# Side-chain swaps in a minibinder against a cytoplasmic protein

The target is a cytoplasmic protein, possibly a single domain of it: MQTFLPCPDFKKSLQALDYRRLGKQRVEAYQIIRAIKQGGGWRHHPAVKMWRGHVNALKLYYNLALEEWTSRGYKNRMRRMSIRGRIAYPTWFGNDKFHAAHRSNLLRKDQSYYSRFGWKEPPDLPYKWGQN

The starting design is a 71-residue minibinder: SAAEFRRYVFEFIEEALEDGGDERTIKVFESVLRVARDSEDAELRRDSRDYARAIAVFIPASELRRFADLQ

The site centres on a target loop containing G41, W42, R43, H44 and H45. The binder meets it with helices 1 and 3, placing F10, I13, Y51 and A54 against W42 and pairing E43 and D47 with R43. All structures and verdicts on binding come from computation, not measurement. Each variant is built on, and compared with, the best so far, called the working design.

1. Together, D50→E and Y51→K are predicted to be strongly deleterious. Binder D50 and Y51 both hydrogen-bond to the backbone of target G41, and the tyrosine lies against G41 and W42. The variant cannot be placed reliably, and neither swap can be blamed alone.

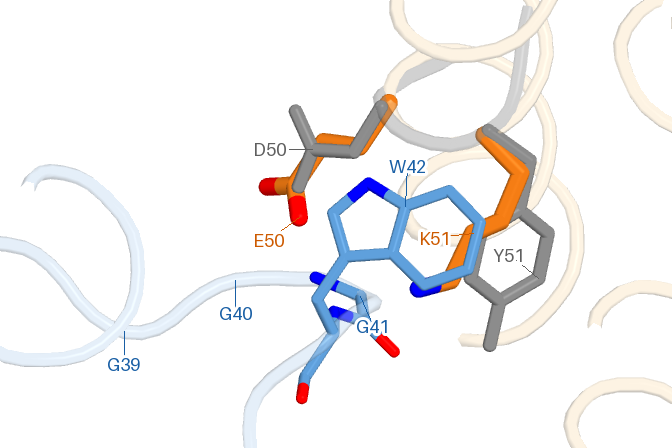
D50→E and Y51→K overlaid on the earlier pose near target G41 and W42, with old side chains gray, new ones orange and target residues blue. Here and below, any dashes link polar atoms that lie close in one sampled model; the text counts only contacts that most of the models share.

2. With F10→Y and G21→P, the variant is a better predicted binder and becomes the working design. Binder Y10 still touches target W42 and H45, but also reaches H44 and hydrogen-bonds to the G41 backbone. The pose shifts: binder R6 meets target H44 and binder E14 bonds to the M1 backbone, while binder V9 leaves W42 and I13 leaves M1. Loop position 21 has no lasting target contact before or after, so the added hydroxyl is a plausible cause, although proline could help by stiffening the loop.

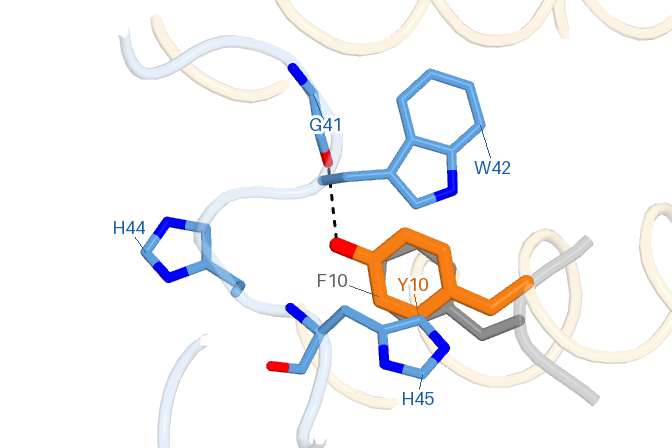
F10→Y beside target G41, W42, H44 and H45.

3. R6→K is predicted to weaken binding greatly. Binder R6 rests against target H44, despite the like charge of R43 nearby, and with lysine no dependable pose emerges. Since the charge is conserved, arginine's reach or flat guanidinium group may be what matters.

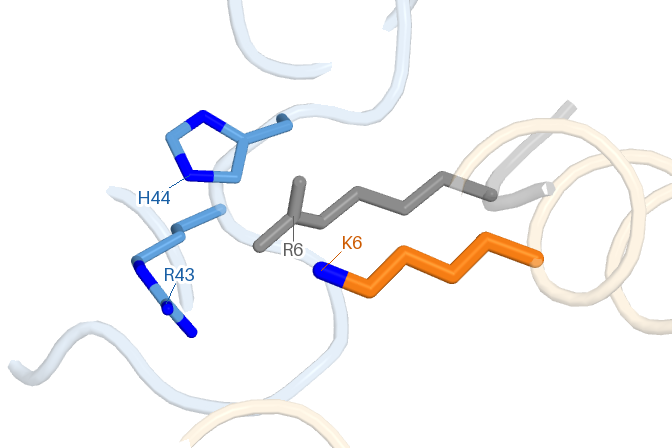
R6→K beside target R43 and H44.

4. Y51→V gives a far poorer predicted binder. Valine has neither the ring that binder Y51 lays against target G41 and W42 nor a hydroxyl to offer the G41 backbone. These losses probably explain why its pose is uncertain.

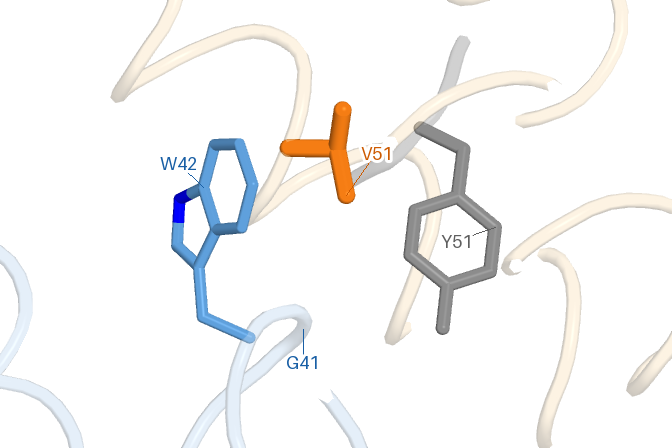
Y51→V beside target G41 and W42.

5. R46→K is predicted to be roughly neutral and is not kept. In helix 3, binder R46 lies near the like-charged target R43, whereas K46 makes no persistent contact. That proximity apparently costs little.

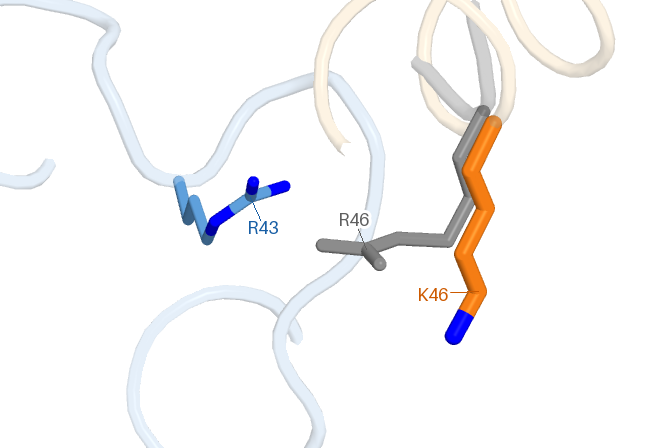
R46→K beside target R43.

6. Combining D47→A with D50→K is predicted to weaken binding sharply. Both binder aspartates touch target G41, with D47 forming a salt bridge to R43 and D50 bonding to the G41 backbone. The variant has no reliable pose, plausibly because it removes acids and adds a positive charge near an arginine.

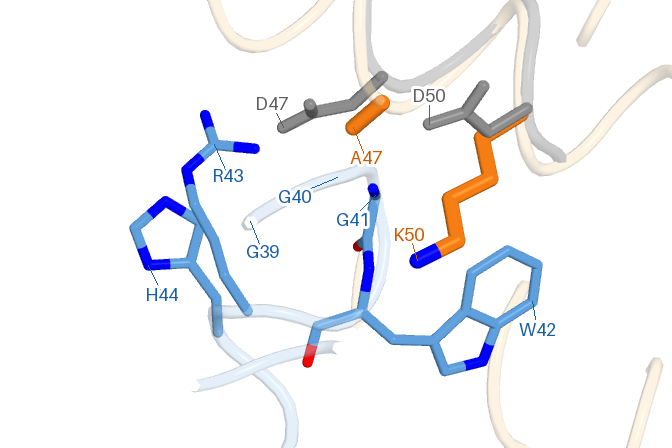
D47→A and D50→K overlaid on the earlier pose near target G41, W42 and R43.

7. The pair E43→Y and D47→N is predicted to be highly deleterious. Binder E43 and D47 each form a salt bridge with target R43, which neutral replacements cannot do. The new pose is unresolved, but the result suggests that this arginine needs an acidic partner.

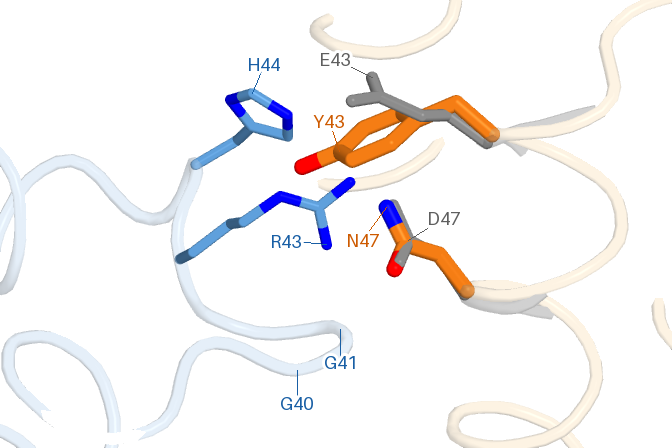
E43→Y and D47→N overlaid on the earlier pose near target G41, R43 and H44.

8. I13→V and L17→K, both in helix 1, are predicted to strengthen binding and are carried forward. Binder V13 keeps the contact with target W42. Where L17 has no steady partner, K17 forms a salt bridge with target E28, although binder E14 now also lies near that acid. The new charge pair may account for the gain, but the swaps are not tested separately.

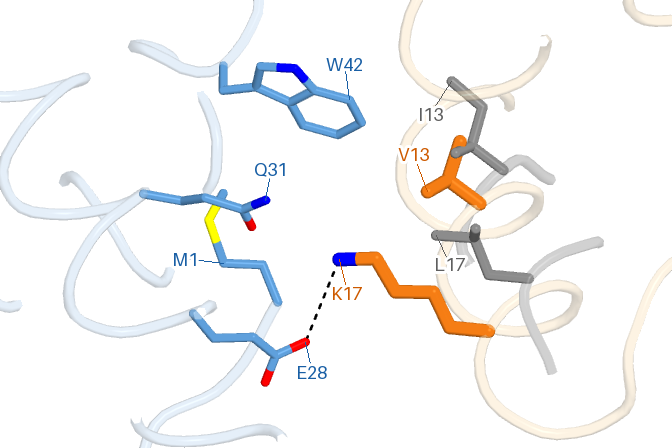
I13→V and L17→K beside target E28 and W42.

9. The variant carrying V13→E and E14→A is a much poorer predicted binder. It puts a charge where binder V13 meets the ring of target W42, and removes the side chain that bonds to the target's M1 backbone. Either could be responsible, and there is no trustworthy pose to distinguish them.

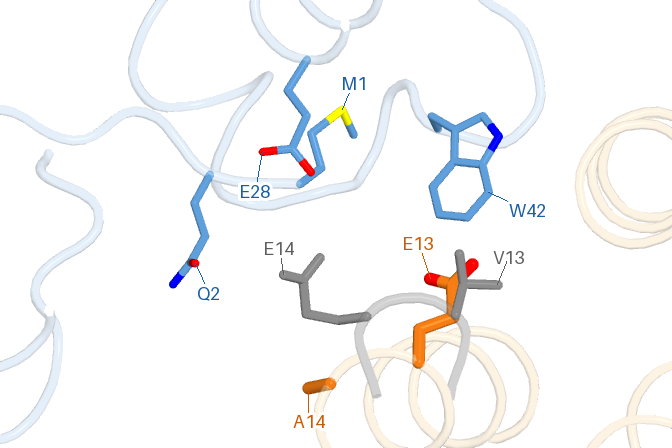
V13→E and E14→A overlaid on the earlier pose near target M1, E28 and W42.

10. E14→D is predicted to be beneficial and enters the working design. The shorter acid keeps the hydrogen bond to the backbone of target M1, adds one to H45 and no longer sits close to E28. Trimming a methylene group seems to exchange a repulsion for a useful polar contact.

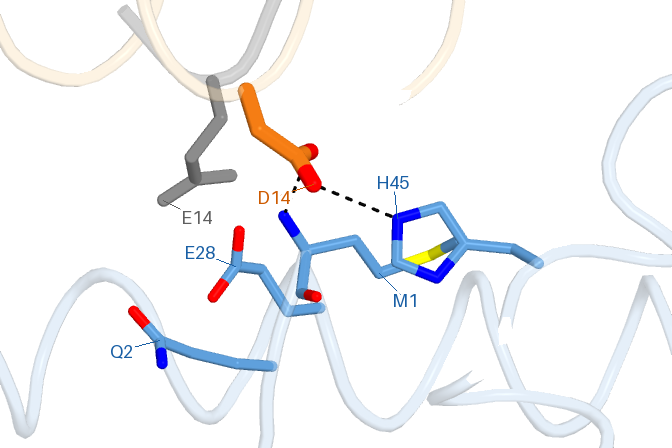
E14→D beside target M1, E28 and H45.

11. Y10→L is predicted to weaken binding severely. Leucine still touches target W42, H44 and H45, but cannot make tyrosine's hydrogen bonds, which in the working design reach the backbones of G41 and H44. Binder D14 settles against H45, while binder E18 loses its salt bridge to target R21 and binder Y51 leaves W42. Nonpolar contact alone appears a poor substitute for tyrosine here.

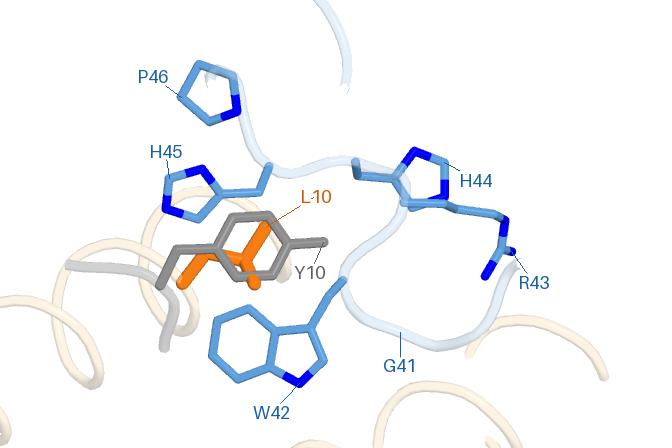
Y10→L beside target G41, W42, H44 and H45.

12. V13→F yields a far poorer predicted binder. The ring touches target M1 as well as W42, and binder D19 gains a salt bridge to target R20. However, binder R6, E18 and D50 lose, respectively, contact with target H44, a salt bridge to K109 and packing against G41. The extra bulk may unsettle the rest of the interface.

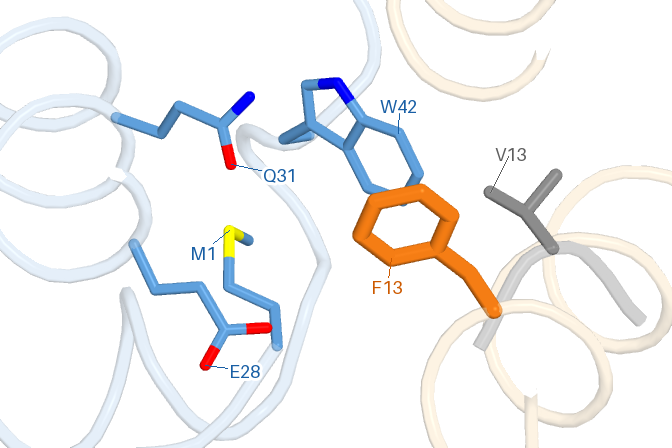
V13→F beside target M1 and W42.

13. Y10→K with Y51→Q is predicted to be strongly deleterious. The binder's tyrosines both lie against target W42 and bond to the G41 backbone. Flexible polar chains presumably cannot reproduce that fit, and the variant finds no convincing pose.

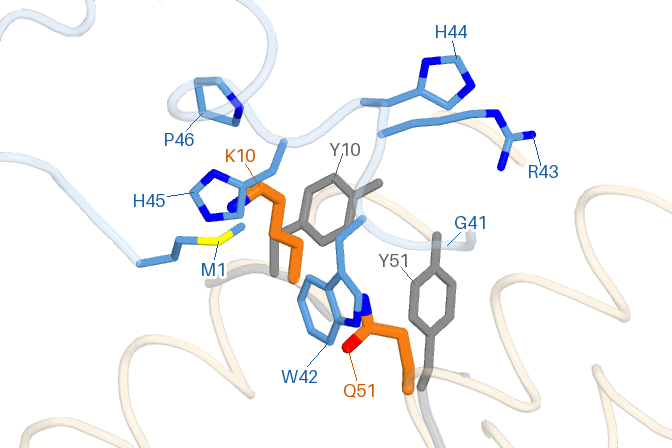
Y10→K and Y51→Q overlaid on the earlier pose near target G41, W42 and H45.

14. Making Y10→M and E43→D together gives a poorer predicted binder. Methionine keeps the contacts with target W42, H44 and H45 without the backbone hydrogen bonds, and binder D43 loses the salt bridge to target R43. Binder D14 gains packing against H45, while binder R6 leaves H44. The penalty is milder than for leucine alone, which the contacts do not clearly explain.

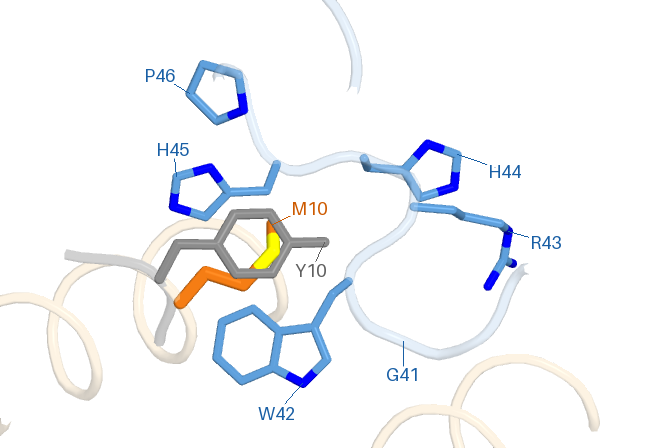
Y10→M beside target G41, W42, H44 and H45.

15. Y10→R and E43→R are predicted to weaken binding greatly. Binder R10 touches target H45 and P46, giving up W42 and the backbone bonds, while binder position 43 now confronts target R43 with a like charge. In the shifted pose, the backbones of binder A16, K17 and E18 bond to target K109, R21 and R20, respectively, but binder R6 and D50 no longer rest against the loop. The new bonds apparently fail to compensate.

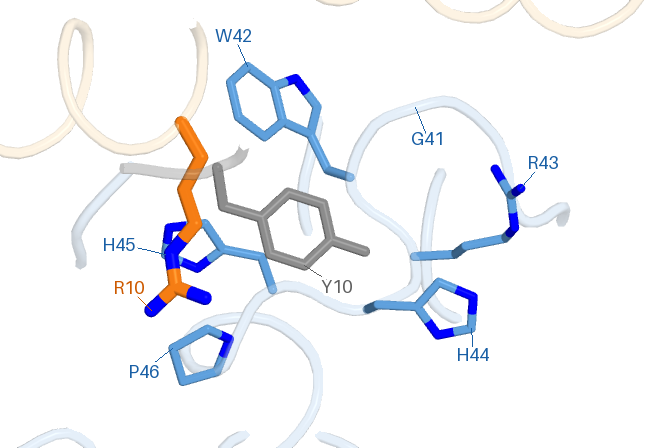
Y10→R beside target W42, H45 and P46.

16. With Y10→H and Y51→H, the variant is a much poorer predicted binder. Histidine is aromatic and polar, but may be too short to cover target W42 while reaching the loop backbone as the tyrosines do. No reliable pose is available to confirm this.

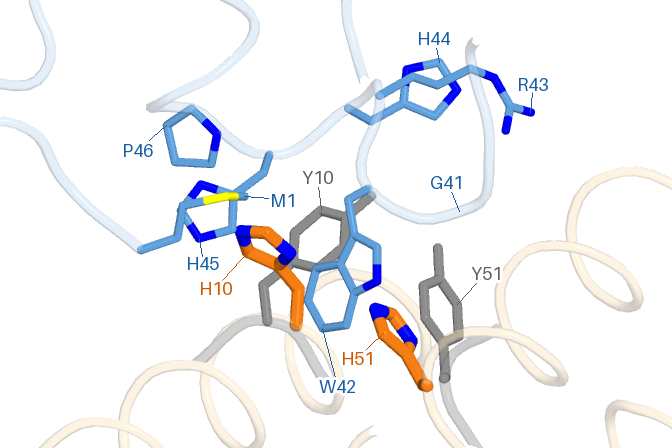
Y10→H and Y51→H overlaid on the earlier pose near target G41, W42 and H44.

17. R6→D paired with Y51→F is predicted to be severely deleterious. It removes both the arginine lying against target H44 and the hydroxyl available to G41, leaving the pose uncertain. Because changing binder R6 alone is already costly, this does not establish whether Y51 needs its hydroxyl.

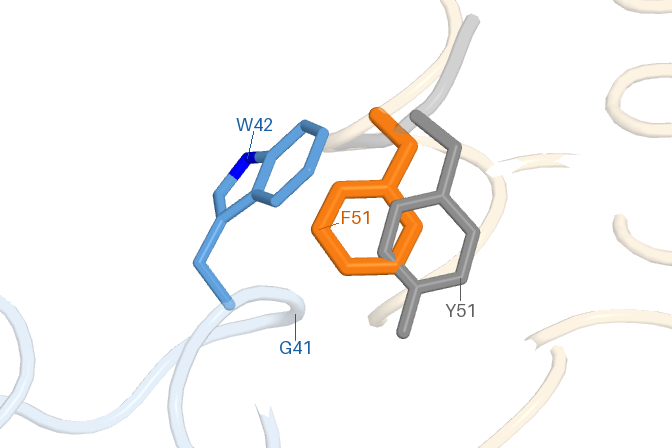
Y51→F overlaid on the earlier pose near target G41 and W42.

18. D47→I and D50→N are predicted to weaken binding sharply. Isoleucine cannot replace the salt bridge from binder D47 to target R43, although asparagine could in principle still bond to the G41 backbone. The variant cannot be positioned with confidence, consistent with a need for negative charge on this face of helix 3.

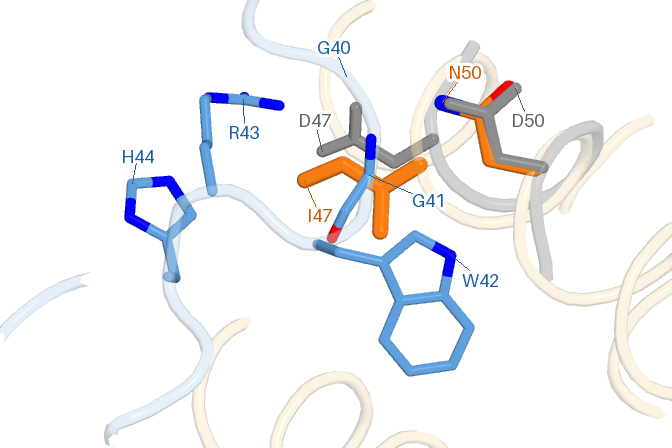
D47→I and D50→N overlaid on the earlier pose near target G41 and R43.

The best design overall carries F10→Y, I13→V, E14→D, L17→K and G21→P: SAAEFRRYVYEFVDEAKEDGPDERTIKVFESVLRVARDSEDAELRRDSRDYARAIAVFIPASELRRFADLQ

It is a far better predicted binder than the start, with a confidently modelled interface.

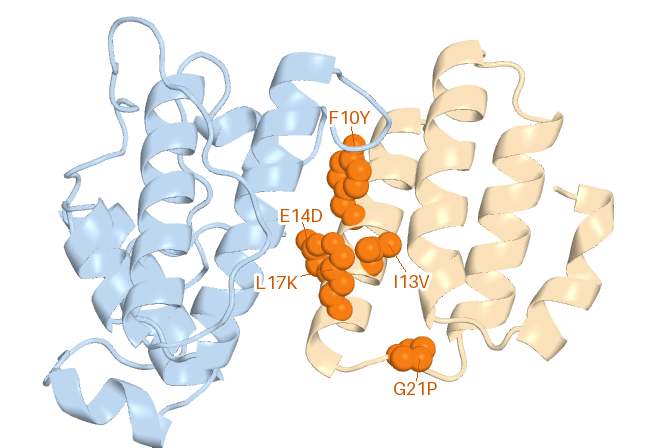
The final complex, with the target pale blue, the binder pale orange and side chains that differ from the start as orange spheres.

The predictions favor a binder that grips the target's G41–H45 loop through both side chains and backbone. Tyrosines at binder positions 10 and 51 do both, supported by compact nonpolar V13 and A54 against target W42 and by arginine at position 6 against H44. On helix 3, they favor E43 and D47 facing target R43, with D50 at the G41 backbone. On helix 1, aspartate at 14 suits target M1 and H45, while E18 pairs with target R21, K24 and K109. The case for binder K17 is less certain, since its salt bridge is absent from the final interface. The changes to avoid, by these predictions, are replacing either tyrosine or R6, placing a bulky ring at position 13, and stripping or reversing the negative charge that faces target R43.